A binder for this site on a thioredoxin-like protein from Aspergillus had to cover a patch of leucine, methionine and proline bordered by acidic side chains. Nonpolar groups generally gain from burial, whereas carboxylates need water or a polar partner, and here the two lay side by side.

Target sequence: MPCIPIEDPDQFQDLIGRPEPTIIHFFDGESGDPGPELGLLLNEDHPGGETTTFCADMSAIDIGRDLGQLPMTVLYRDGEEVDDAEAGDMGKFLELCERATEE

Starting minibinder, 92 residues: SEEELQELINAFGFAAYFIIREVLKEEGKSPKEARKVFFKVRDAVEKQGLEKVMDKVGLSEEQIEDFYKKSEKEQEEVRNKLLDFIQEARNQ

Predicted complex (target, then binder):
């Protein structure tokens, strides 16, 4: 299932507050480098296929959080950040996807 | 430079996953199975050493920044060597 764009901050808060795991790829659309993960996440057969995944253009929305260096991918569970991956670290990104299936 | 090396290492991981997914998709296998193959390949790289694997596929440290200057035939040869490495690691 392709990633779903987050369009506003209330959507973001609702998503991370859910009990199921959520993977979000954050990027700055104005910087011009969304990271290689975004191309994979837009594909219907992407590596997080059993986990609902989202993308957020931080130049377009303000979620009220400082995430540090963009782009990055974050795994949320039960309203909290579980782990994150820097852009281009395919191994860590895939570990997030695998971790999302664990209890 | 270290930044350019890191970018190539990242591109290598992305390329490896892409090839793995292409192969497994033709076999009717899922992205979850592709993740598991990727981890096997990563383990093989760690055991053999990244520099040695990169040299084996034609991407030695001296060649890394020149990859885009290679002809299409030379680039395909690098891809085929990477595929061979992936299949070897997958079968172990």
């Amino acid at each position: 299932m392709p990633c779903i764009p987050i369009e506003d901050p209330d959507q973001f808060q609702d998503l991370i507050g859910r009990p199921e795991p959520t993977i979000i790829h954050f990027f700055d659309g104005e910087s011009g480098d969304p990271g290689p993960e975004l191309g994979l996440l837009l594909n219907e057969d992407h590596p997080g296929g059993e986990t609902t995944t989202f993308c957020a253009d931080m130049s377009a929305i303000d979620i009220g959080r400082d995430l540090g260096q963009l782009p990055m991918t974050v795994l949320y569970r039960d309203g909290e950040e579980v782990d994150d991956a820097e852009a281009g670290d395919m191994g860590k990104f895939l570990e997030l996807c695998e971790r999302a299936t664990e209890e | 430079s270290e930044e350019e090396l890191q970018e190539l290492i990242n591109a290598f991981g992305f390329a490896a996953y892409f090839i793995i997914r292409e192969v497994l998709k033709e076999e009717g296998k899922s992205p979850k199975e592709a993740r598991k193959v990727f981890f096997k390949v990563r383990d093989a790289v760690e055991k053999q050493g990244l520099e040695k694997v990169m040299d084996k596929v034609g991407l030695s440290e001296e060649q890394i920044e020149d990859f885009y200057k290679k002809s299409e035939k030379e680039q395909e040869e690098v891809r085929n060597k990477l595929l061979d490495f992936i299949q070897e690691a997958r079968n172990q």

All structures and outcomes here were computed, and none was confirmed by experiment.

On the binder's first helix, N10 rested against target G88, F14 against P36 and M90, and Y17 against L40, P47, M90 and L94. On its second helix, P31 met target H46 and P47, while F38 and F39 gathered around target L94. Binder R35 formed salt bridges with target E50 and E98, and binder R42 with target E95.

## Mutant 1: E22Q and D66G

The pair E22Q and D66G was predicted to be helpful. Neither position, in helix 1 and a loop respectively, held a steady target contact before or after. Elsewhere, binder P31, R35 and F39 gained target G49, T101 and E98 respectively, while binder F38 lost target M90. The benefit was presumably indirect, and this mutant became the working design.

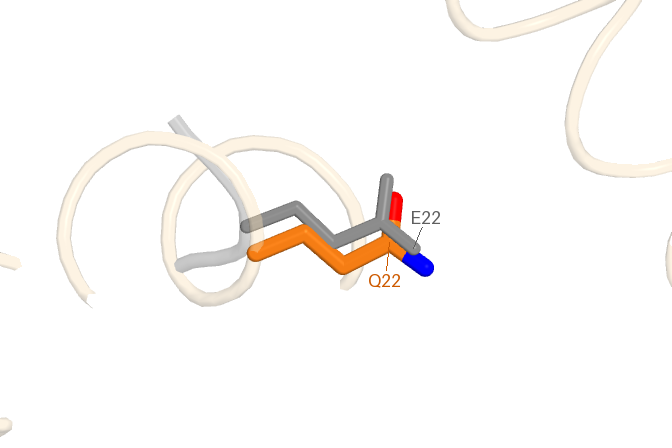
E22Q, with no target residue near enough to draw; close-ups show old side chains in gray, new ones in orange and target residues in blue. Here and below, any dashes link polar atoms that lie close in one sampled model; some don't hold up in repeat predictions, and the text doesn't count them.

## Mutant 2: N10I and R35Y

N10I with R35Y was strongly disfavored by the calculation, which could no longer place the binder reliably. Binder N10 had hydrogen-bonded to the target's G88 backbone, and R35 had bonded to target P47, E98 and T101. Isoleucine offers no side-chain hydrogen bond and tyrosine no positive charge, so either edit could have been responsible.

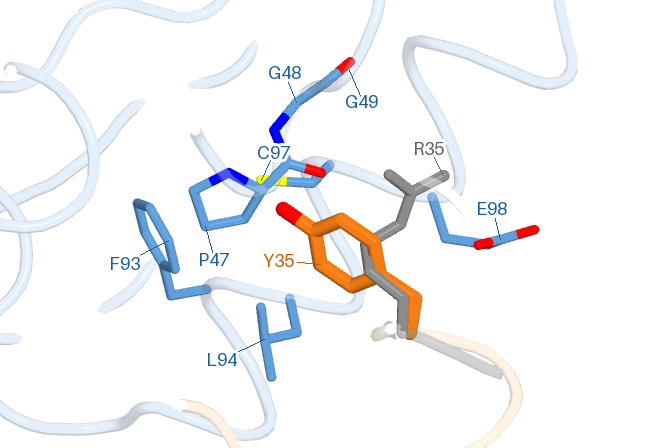
R35Y laid onto the earlier pose, near target P47, L94, C97 and E98.

## Mutant 3: F14L and Y17D

Together, F14L and Y17D were predicted to be very harmful, and the binding pose became uncertain. Between them, the original rings had covered target P36, L40, P47 and L94. A smaller side chain and a carboxylate probably suited that nonpolar surface poorly.

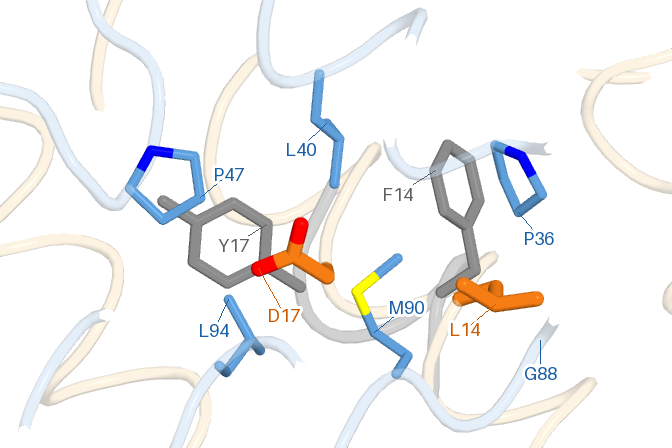
F14L and Y17D with target P36, L40, P47, M90 and L94.

## Mutant 4: F14L and F39Q

Pairing F14L with F39Q was also heavily disfavored, leaving no dependable model of the complex. Binder F14 had lain against target P36, L40 and M90, and F39 against target L94, E95 and E98. Removing a ring from each helix may have cost too much nonpolar contact.

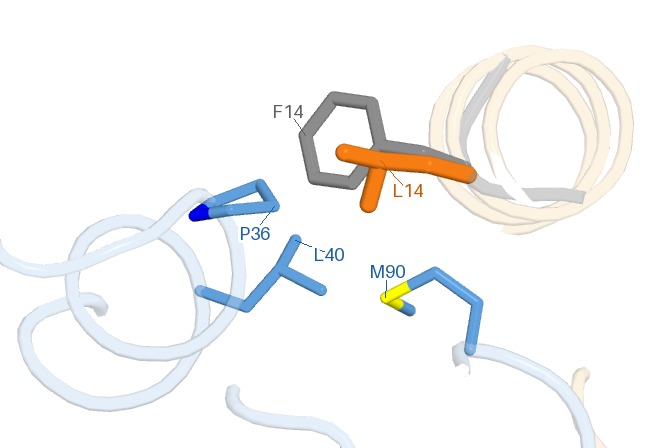
F14L superimposed on the earlier pose, beside target P36, L40 and M90.

## Mutant 5: K32I and Y68L

The calculation disfavored K32I with Y68L. Binder position 32 only grazed the target with either side chain. The loop residue Y68, however, had hydrogen-bonded to target D33 and leaned on P36, and leucine kept neither contact. That loss seemed the likelier cause, although the edits were not separated.

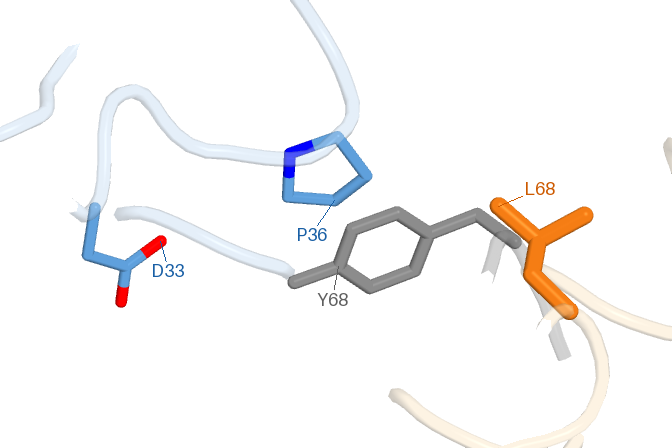
Y68L beside target D33 and P36.

## Mutant 6: F38H and Y68A

F38H combined with Y68A was predicted to be severely harmful, and no trustworthy pose emerged. Binder F38 had sat on target G91 and L94, a surface probably less suited to polar histidine. Alanine also removed the ring and hydroxyl with which Y68 had reached target P36 and D33.

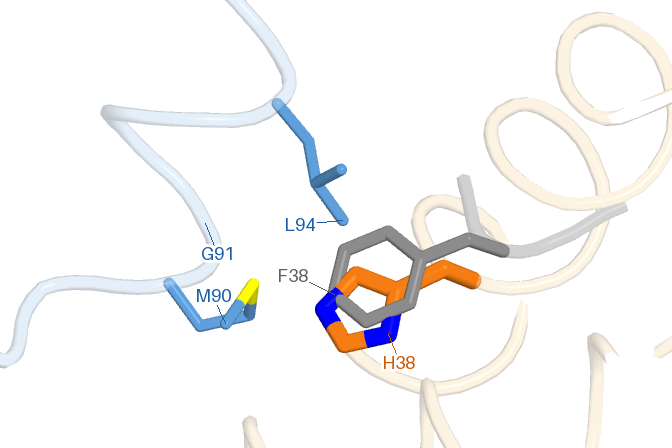
F38H facing target M90, G91 and L94.

## Mutant 7: Y17A and F38Y

The mutant carrying Y17A and F38Y was strongly disfavored, with its placement left unresolved. Alanine removed the ring that had covered target L40, P47 and L94, while F38Y added a hydroxyl where the binder had met target G91 and L94. A cavity, a buried polar group or both may have contributed.

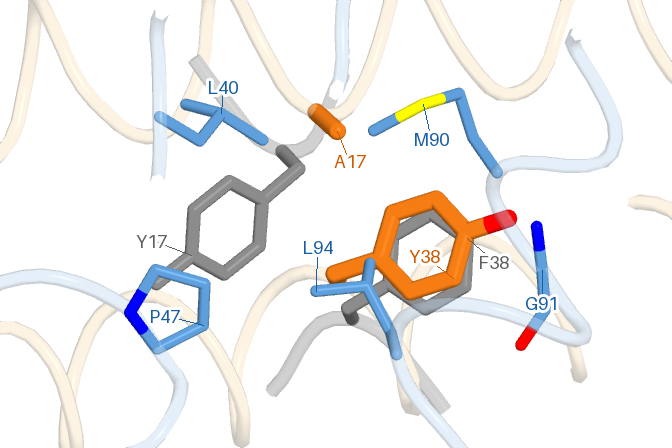
F38Y and Y17A with target L40, P47, M90, G91 and L94.

## Mutant 8: G13N and R79K

G13N with R79K was favored by the calculation, and both edits joined the working design. In helix 1, glycine had brushed target M90, and asparagine brushed G91 as well. Binder position 79, in helix 4, made no lasting contact either way. Such faint changes did not explain the gain.

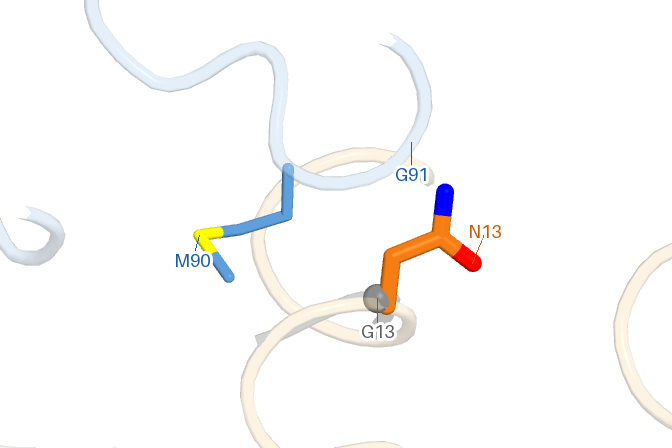
G13N near target M90 and G91.

## Mutant 9: Y17F

On its own, Y17F was predicted to be harmful. Phenylalanine kept target P47 and L94 but lost L40. Since the two side chains differ only by a hydroxyl, that group apparently mattered, perhaps by extending or positioning the ring.

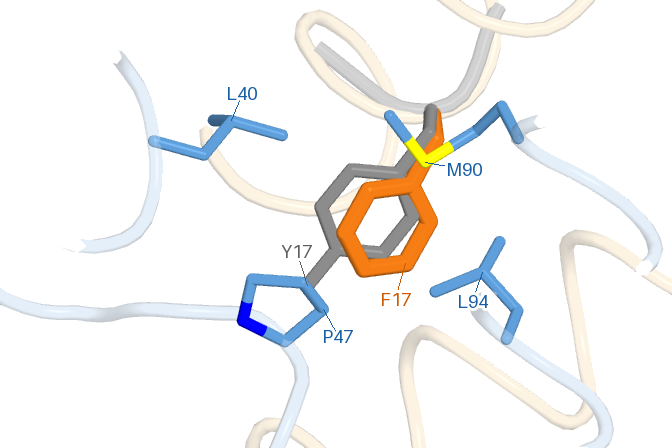
Y17F among target L40, P47, M90 and L94.

## Mutant 10: N10Q and P31Y

The calculation strongly disfavored N10Q with P31Y. The longer glutamine still touched target G88 but lost the backbone hydrogen bond, and tyrosine kept target P47 and G49 but not D45. Binder K25 also stopped resting on target D45, and R35 lost its salt bridge to target E98. The bulkier residues may have disturbed the fit along the acidic border.

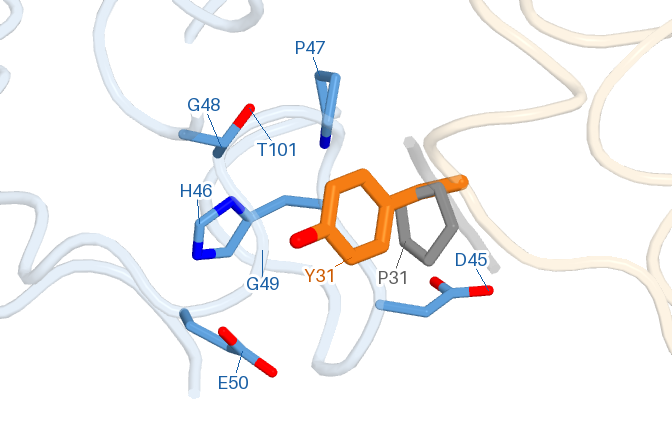
P31Y beside the target stretch from D45 to E50, and T101.

## Mutant 11: R21K and P31Q

R21K and P31Q were jointly predicted to be harmful. Both new side chains hydrogen-bonded to the backbone of target D45, but binder R21's salt bridge to that residue vanished, and binder Y17 lost target P47. The new bonds apparently did not repay those losses.

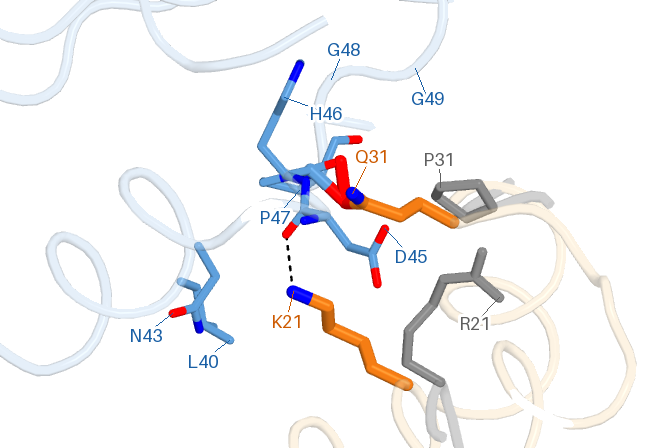
P31Q and R21K with target L40, D45, H46 and P47.

## Mutant 12: Y17L

The single edit Y17L was heavily disfavored, and the binder had no reliable placement. Leucine is hydrophobic but shorter than tyrosine and not flat. Considered alongside the milder cost of phenylalanine, this suggested that target L40, P47 and L94 called for an aromatic ring.

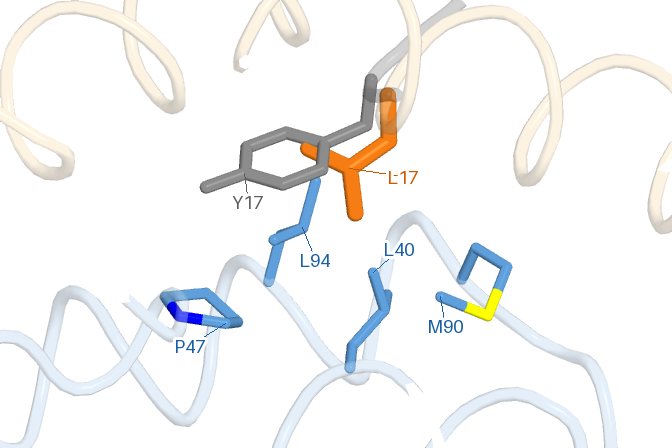
Y17L among target L40, P47, M90 and L94.

## Mutant 13: R42E

The charge reversal R42E was predicted to be helpful and entered the working design. It removed a salt bridge from helix 2 to target E95, and glutamate found no steady partner. Elsewhere, binder Y17 gained a hydrogen bond to the target's D45 backbone, P31 reached target H46, and K32 reached target E98. Binder N10 lost its hydrogen bond, Y17 left target P47, and K25 lay less closely against target D45. A small resettling of the interface may have outweighed the lost charge pair.

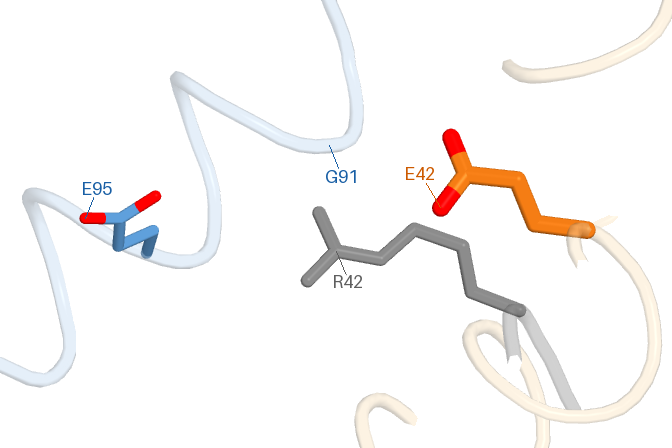
R42E near target G91 and E95.

## Mutant 14: V53I

V53I was predicted to be harmless, but it brought no gain and was not kept. Neither side chain at this helix 3 position engaged the target steadily.

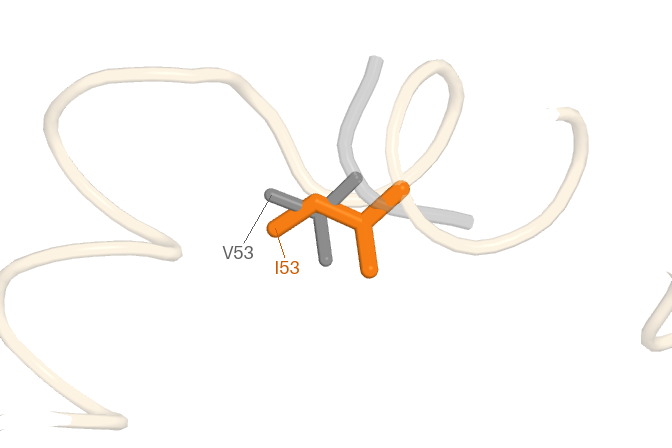
V53I, with no target residue close enough to show.

## Mutant 15: L8R

The calculation was indifferent to L8R, so the working design stood. This helix 1 position had no regular target partner in either form. Binder K69 lost a salt bridge to target D33 at no evident cost.

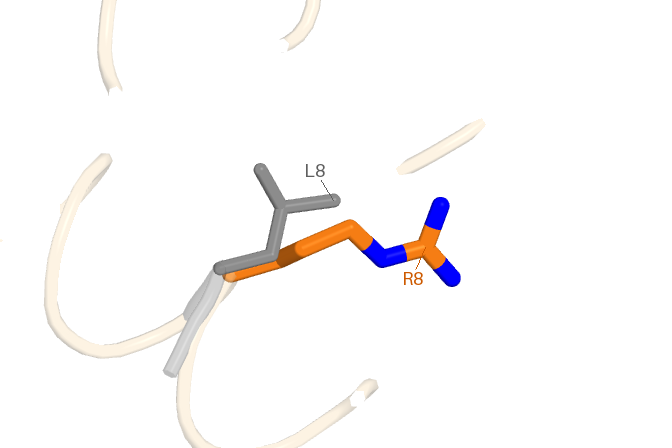
L8R, with no target residue within drawing range.

## Mutant 16: E42N

E42N was predicted to be very harmful. Neither residue held a target contact, so direct interactions offered no explanation. Several earlier shifts reversed, however: binder Y17 gave up its bond to target D45 and returned to P47, binder K32 left target E98, and binder N10 regained its hydrogen bond. Glutamate may have encouraged an arrangement that neither arginine nor asparagine supported.

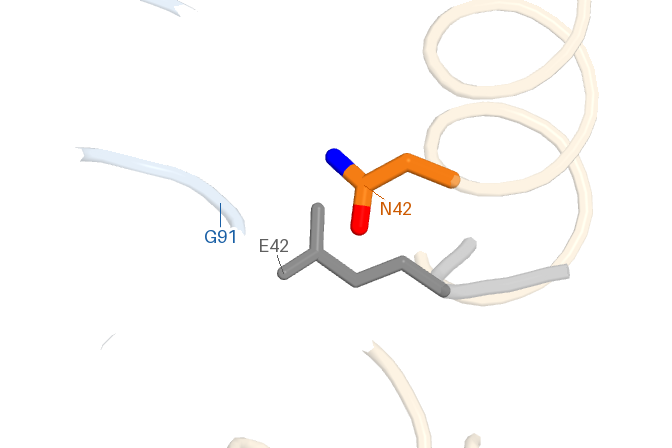
E42N near target G91.

## Mutant 17: V53I and Q87E

V53I with Q87E was predicted to be harmless, though no better, and was set aside. These positions, in helices 3 and 4, lacked persistent target contacts before and after.

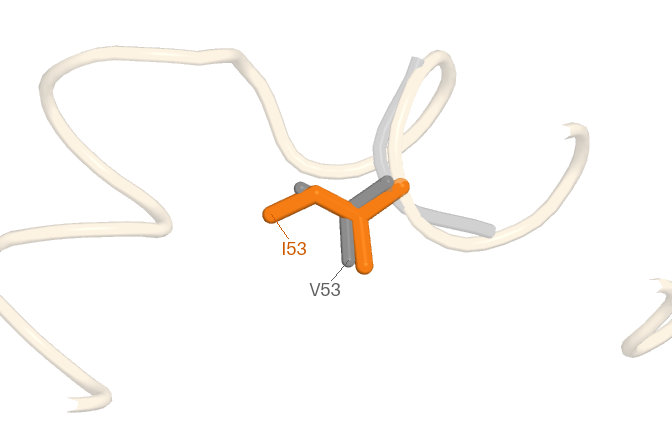
V53I in the double mutant, with no target residue near enough to draw.

## Mutant 18: F14M and Y17A

F14M with Y17A was strongly disfavored and yielded no credible pose. Flexible methionine replaced the ring over target P36, L40 and M90. Alanine could supply neither tyrosine's cover of target L40 and L94 nor its bond to D45. Lost aromatic surface was a plausible cause, though methionine's share remained unknown.

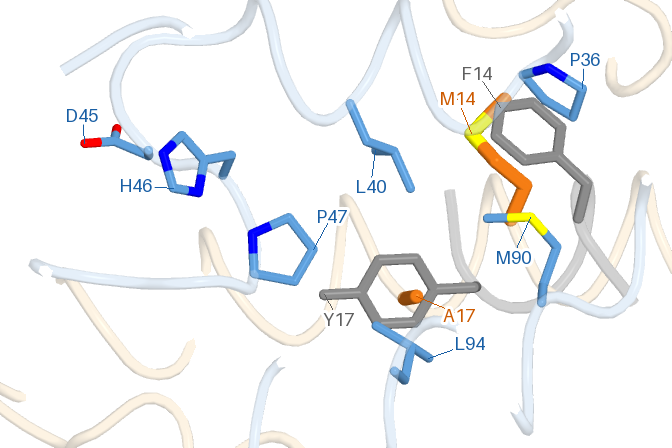
F14M and Y17A with target P36, L40, D45, M90 and L94.

## Mutant 19: Y17I and K25R

Y17I alongside K25R was predicted to be severely harmful, leaving the binder's position in doubt. Binder K25 had formed a salt bridge with target D45, and arginine preserved the charge. Suspicion therefore fell mainly on the missing tyrosine, in keeping with Y17L.

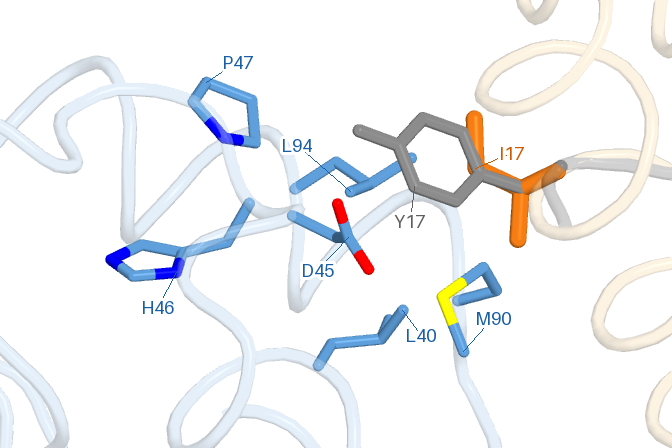
Y17I laid onto the earlier pose, among target L40, D45, P47, M90 and L94.

## What the predictions favored

The best design carried G13N, E22Q, R42E, D66G and R79K. The calculation favored it greatly over the start and modelled its interface with confidence.

Final sequence: SEEELQELINAFNFAAYFIIRQVLKEEGKSPKEARKVFFKVEDAVEKQGLEKVMDKVGLSEEQIEGFYKKSEKEQEEVKNKLLDFIQEARNQ

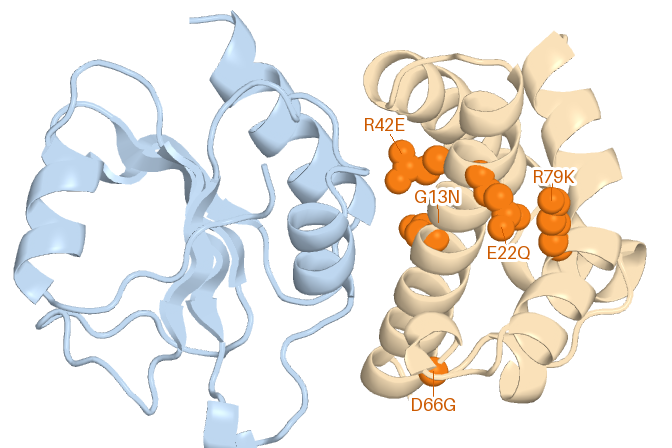
The final complex, with the target in pale blue, the binder in pale orange and side chains that differ from the start as orange spheres.

The predictions favored an aromatic center, with binder F14, Y17 and F38 spread over target P36, L40, M90 and L94. The evidence was clearest for tyrosine at position 17, since the two phenylalanines were only edited alongside other residues.

Around that center, the preferred binder paired R21 and K25 with target D45, R35 with target E98, and Y68 with target D33 and P36. It kept compact N10 and P31 against the target's loops, and glutamate at position 42 despite its lack of a direct partner. Changes to avoid, as modelled, were replacing Y17 or putting asparagine at 42 and, on the weaker evidence of paired edits, shrinking the other interface rings, enlarging binder positions 10 and 31, or giving up the arginines at 21 and 35.